Engineer: The target is an RNA polymerase sigma-70 region 2 domain-containing protein from Sphingobacterium.

Target sequence: MEGFYSETQAGAQDSVLIARIKKGDEEAFTIFYKRHFSKMYLAAVHLLKEEDMANDAVQELFMELWHRPERIDSTGNIKGYLYTVLRKALKKVLRLVLKKVSVKKLLPLH

Starting minibinder: MSKKKKKELSDELIEVILEPVRERFEEILKEEKDPKVAEELGKKVVEAVNKYMASPNGYPSPKLAKRLNELREEYEKAVKKKFQ

This is the structural model for those sequences.
């Protein structure tokens, strides 16, 4: 069982949390959120070089995970999956920001 | 002075950012009937991205800024073509 032990104890706990989340376990989601939020935020800041957008993107990431838990890929690279979701969340945030640019809202932005 | 590093975004991330911009330009071009308004909204779209990307702890990516300006120029040509 070298493969099982080659994953950290934290990695094994993520697999258990994800399985519980897919069954609608709100406590497991809260634990997963608290475990991963700061790491995802720091990664988003590093990628985007911008704190407000990073915060918005990470908030959207966890909203998507909560509303669509069946889509969480727990079988492989969970960190890669989380970064994929983060990129999708960034596009969603940008779409919302750019929708506010309209003739009804032609106000000085500066 | 020269210790400031240029902000570098990956090409992949730049394309992620540009996709909503292209979409918004297409929406404005489709919906707006006044070319002066369409041009002004295009400038405001770029300003919104630049403002959102230029928080106190970050610098605008020169690469992103160049790509945004190129996209705005393409958009302005499309506006002129539509309303010629």

Analyst: All structures and binding effects here are computed predictions, not measurements.

Engineer: True or false: the binder mutations R24->I/L41->D would boost predicted affinity.

Analyst: False; it falls sharply. R24 on binder helix 1 hydrogen-bonds to the backbone of target L98 and V101, while L41 on helix 2 rests against target V101, S102, V103 and L106. The variant has no reliable pose. Isoleucine cannot make those bonds, and aspartate probably suits that greasy patch poorly.

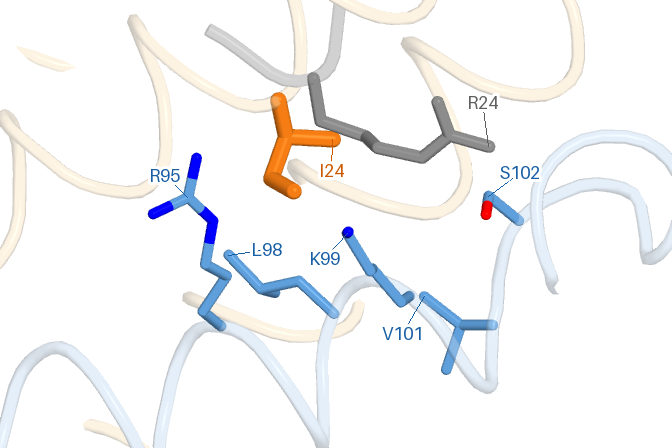
R24->I near target L98 and V101, with the old side chain gray, the new one orange and target residues blue. These views use one predicted model apiece and draw its polar contacts as dashes; some don't hold up in repeat predictions, and the text doesn't count them.

Engineer: Should P20->R/L41->M be avoided?

Analyst: Yes, predicted binding drops steeply, again without a dependable pose. Binder P20, on helix 1, nestles against target K91, L94 and R95, where arginine would plausibly meet repulsion. Methionine's share is unknown.

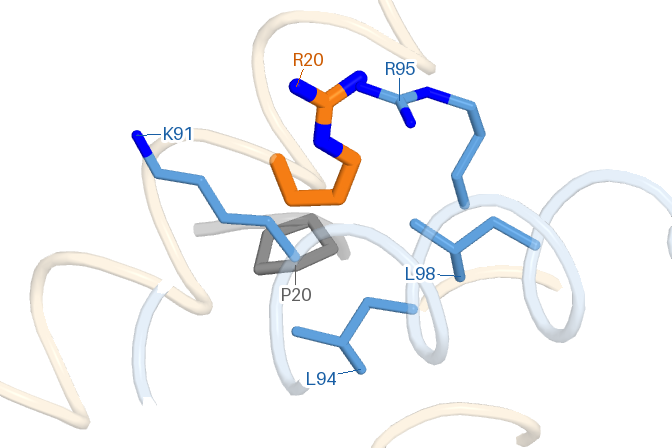
P20->R with target K91, L94, R95 and L98.

Engineer: Does modelled binding survive L13->D/V45->M intact?

Analyst: Yes, and it improves, making this the current lead. On helix 1, D13 keeps leucine's contact with target L47, loses L48 and gains a salt bridge to target R87. On helix 2, M45 holds target L98 but releases V101. The new charge pair may help, though the whole pose also shifts.

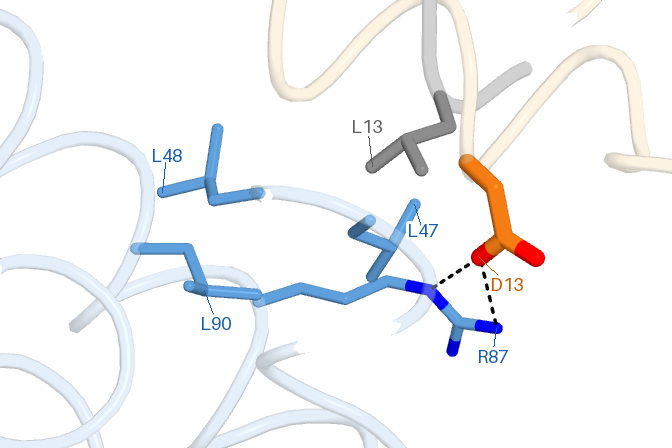
L13->D with target L47, L48 and R87.

Engineer: True or false: V16->A/R24->N would raise predicted affinity.

Analyst: False; it goes down. Binder V16, on helix 1, touches target R87, L90 and K91, whereas alanine reaches only K91. N24 preserves the current lead's hydrogen bond to target S102 and adds contact with L98, so lost packing at 16 seems the likelier cost.

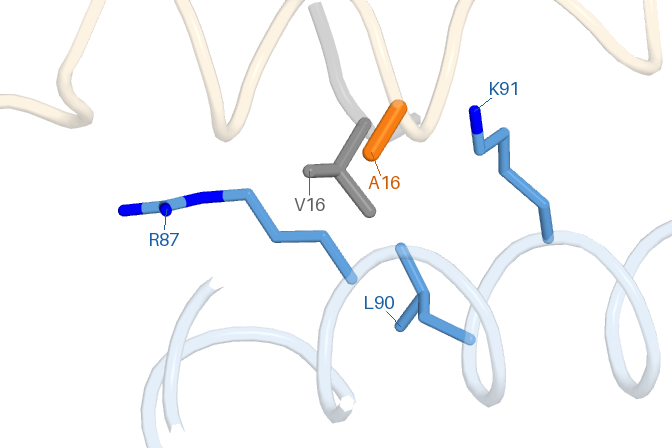
V16->A with target R87, L90 and K91.

Engineer: Should E19->D/E27->Q be avoided?

Analyst: Not necessarily; it is predicted to be neutral, and the current lead stays. On helix 1, the shorter D19 keeps the salt bridge to target K91 but loses R95, and Q27 gives up the bridge to target K99. Those two lost pairs appear dispensable here.

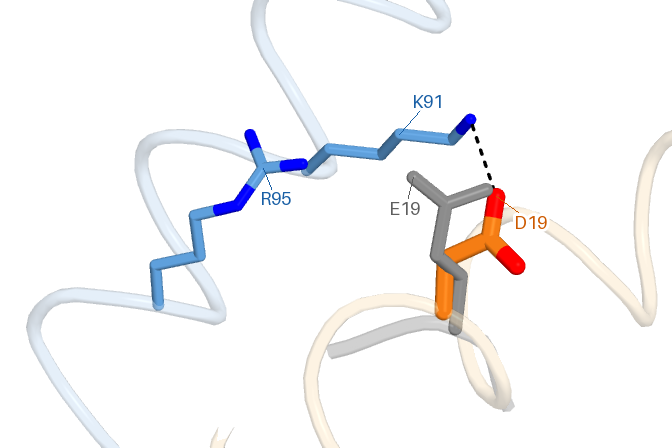
E19->D with target K91 and R95.

Engineer: Does predicted binding hold up under L41->Y/Y52->K?

Analyst: Yes, it strengthens, and both mutations join the current lead. Binder L41 by now touches only target S102, while the larger tyrosine spans V101, S102 and V103. Further along helix 2, K52 keeps target M53 but drops tyrosine's contacts with K49, E50 and V97. The ring at 41 may outweigh those losses.

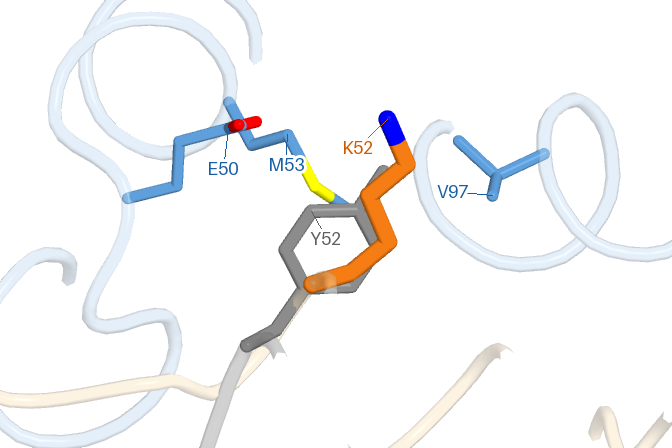
Y52->K with target E50, M53 and V97.

Engineer: True or false: E23->R/A48->L would boost computed affinity.

Analyst: False; it plunges. Binder E23, on helix 1, forms a salt bridge with target R95, and arginine puts a like charge there instead. That repulsion is the likely problem, even though leucine at 48 on helix 2 makes fuller contact with target V101.

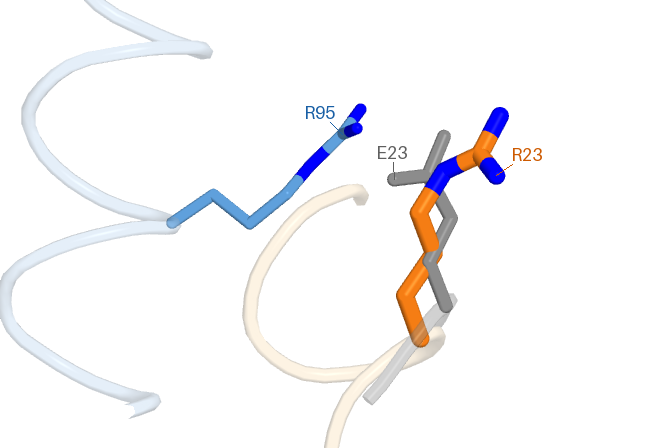
E23->R with target R95.

Engineer: Should D13->E/R24->V be avoided?

Analyst: Yes, predicted binding falls a long way, with no trustworthy pose. Binder D13 pairs with target R87, and R24 lies against target L98. Glutamate keeps the charge but lengthens the side chain, while valine loses both charge and reach. Either could be responsible.

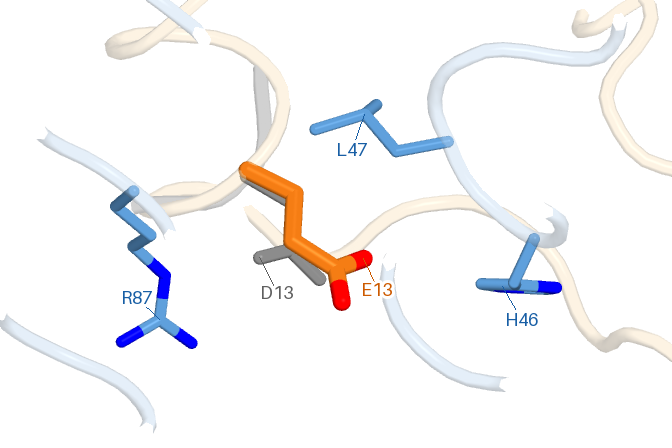
D13->E laid onto the earlier design's pose, with target H46, L47 and R87.

Engineer: Does modelled binding survive P20->W/A54->K intact?

Analyst: No, it weakens drastically and the pose becomes uncertain. Tryptophan may be too bulky for proline's place against target K91, L94 and R95. Binder A54 on helix 2 only grazes target K49, but lysine would bring a like charge near it.

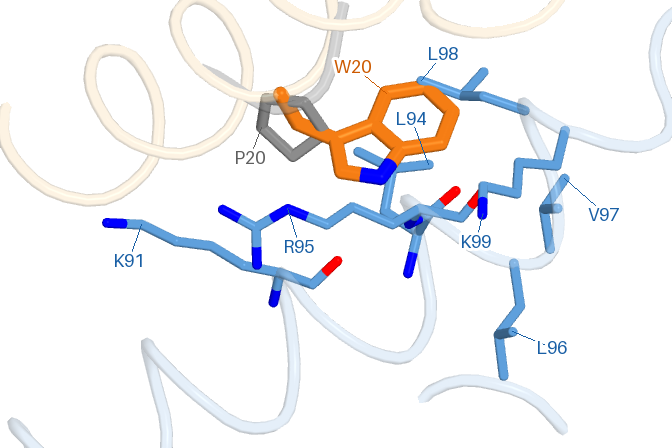
P20->W laid onto the earlier design's pose, with target K91, L94 and R95.

Engineer: True or false: D13->S/G58->M would increase predicted affinity.

Analyst: False; it drops heavily. Binder S13 still touches target L47 but cannot form the salt bridge to R87, and binder L9 slips off target H46 and L47. Loop position 58 makes no lasting contact either way, though replacing glycine could strain the loop.

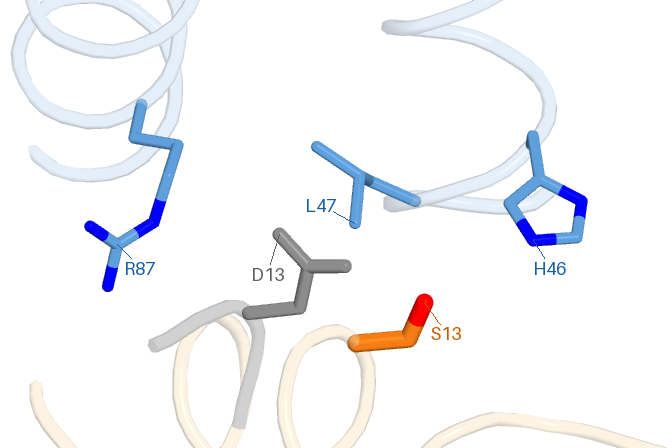
D13->S with target H46, L47 and R87.

Engineer: Should E23->I/R24->Y be avoided?

Analyst: Yes, expected binding is much weaker. Binder I23 touches target R95 without pairing with its charge, and binder E19 loses its bridge to R95 too. Y24 adds target K99 to the L98 contact, which apparently cannot compensate.

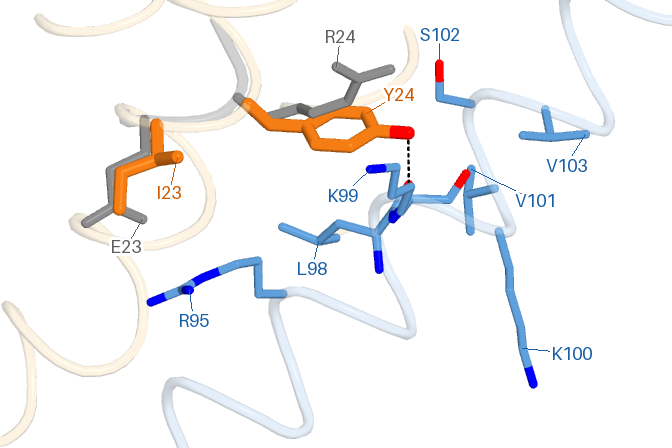
E23->I/R24->Y with target R95, L98 and K99.

Engineer: Does predicted binding withstand L9->Y/Y41->E?

Analyst: No, it weakens. In the loop before helix 1, Y9 gains a hydrogen bond to the backbone of target L47 but loses H46. Binder E41 only skims target S102, V103 and K104, so removing the ring from that patch may be the main cost.

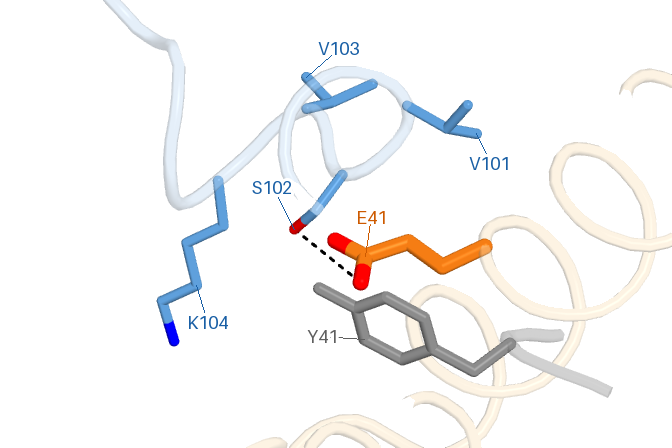
Y41->E with target V101, S102, V103 and K104.

Engineer: True or false: P20->W/S55->T would boost modelled affinity.

Analyst: False; it collapses, leaving no convincing pose. Binder S55, in a loop touching target K49, changes only modestly. Tryptophan has now fared badly alongside two different mutations, which suggests crowding at binder position 20.

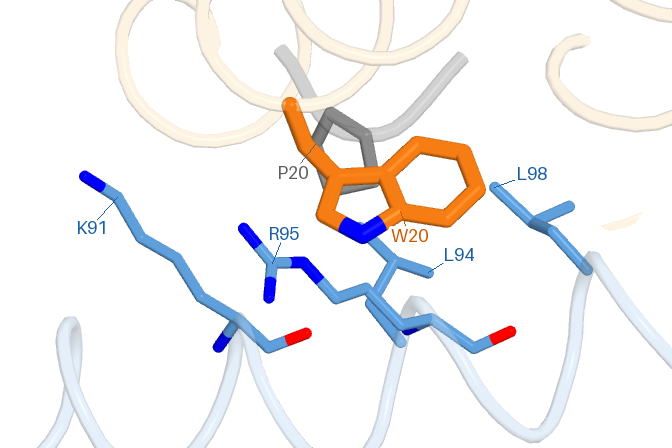
P20->W with target K91, L94, R95 and L98.

Engineer: Should L9->T/I17->T be avoided?

Analyst: Yes, predicted binding suffers greatly. Binder L9 covers target H46 and L47, and I17 on helix 1 contacts target L47 and L94. T9 loses steady contact and T17 merely brushes L94. Small polar side chains probably leave these leucines poorly covered.

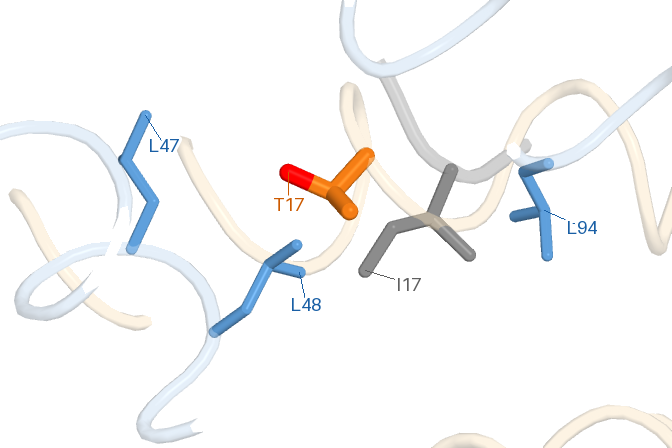
I17->T with target L47, L48 and L94.

Engineer: Does computed binding survive R24->K/M53->I intact?

Analyst: No, it weakens severely. Binder K24 hardly reaches target L98, and I53 on helix 2 loses methionine's firm contact with target L48. The pose shifts, and binder E12 parts from target R87. Even these conservative swaps may sacrifice necessary reach.

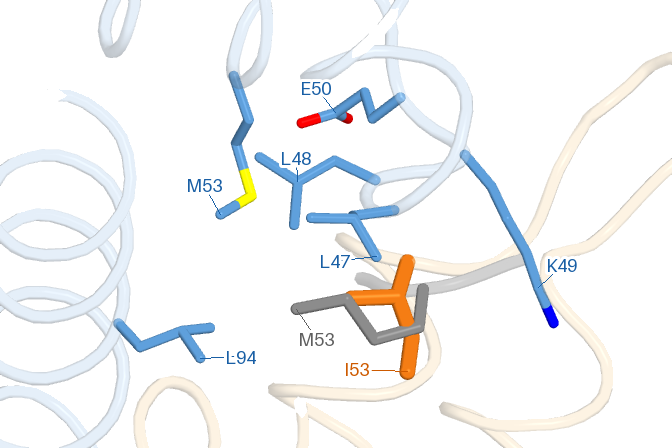
M53->I with target L47, L48 and K49.

Engineer: True or false: E32->D/S55->D would raise predicted affinity.

Analyst: False; it declines. Binder loop position 32 has no steady target contact before or after. D55 loses serine's contact with target K49 and forms no salt bridge despite its opposite charge, which may account for the decline.

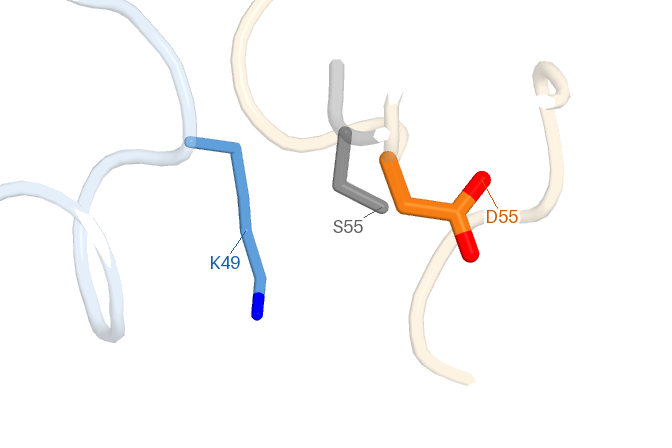
S55->D with target K49.

Engineer: Should L9->Y/K52->Q be avoided?

Analyst: No, it boosts predicted binding and becomes the current lead. Binder Y9 keeps target H46 and L47, adds K49 and hydrogen-bonds to the L47 backbone. Q52 trades contact with target M53 for a hydrogen bond to the L48 backbone. These bonds may offset what disappears: both salt bridges to target R87, and binder I17's contact with target L94.

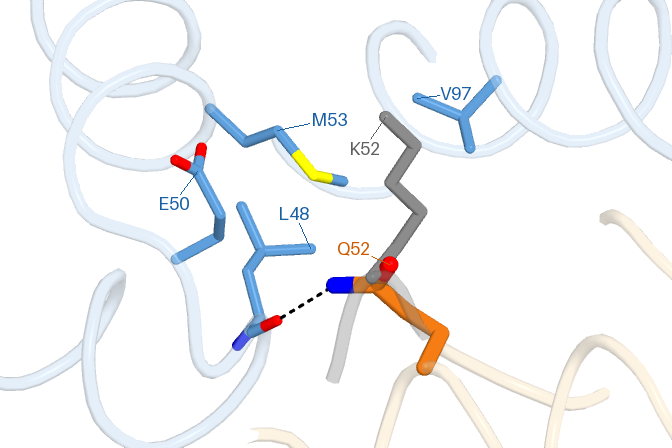
K52->Q with target L48, E50, M53 and V97.

Engineer: Which design is best overall?

Analyst: That one, carrying L9->Y/L13->D/L41->Y/V45->M/Y52->Q. It has a confident modelled interface and is predicted to bind far better than the start.

Final sequence: MSKKKKKEYSDEDIEVILEPVRERFEEILKEEKDPKVAEEYGKKMVEAVNKQMASPNGYPSPKLAKRLNELREEYEKAVKKKFQ

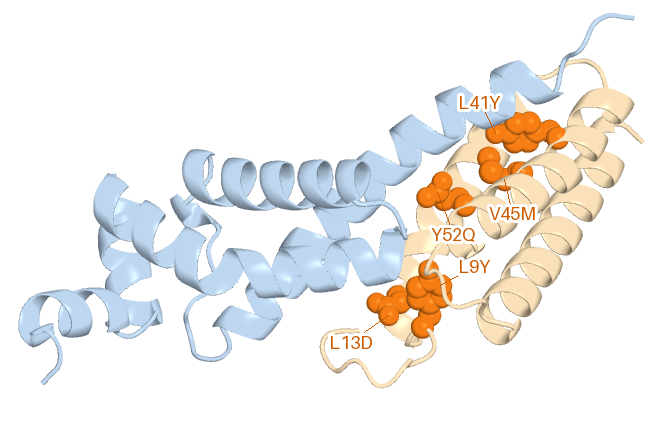
The final complex, with the target pale blue, the binder pale orange and side chains that differ from the start as orange spheres.

Engineer: What does this target want from a binder?

Analyst: The mutations come in pairs, so individual roles are inferred. The predictions favor covering target L47 with binder Y9, V16 and I17, while Y9 and Q52 hydrogen-bond to the backbone at target L47 and L48. Facing target K91 and R95, they favor compact P20 between acidic residues at 19 and 23. Large side chains, binder Y41 and M45, suit target V103 and L98. Binder D13 and R24 are worth keeping, since every replacement accompanies a predicted loss, although D13 ends without its salt bridge.

The predictions discourage positive charge facing target R95, bulk at binder position 20, acids at 41, and smaller side chains at 9, 16 and 17.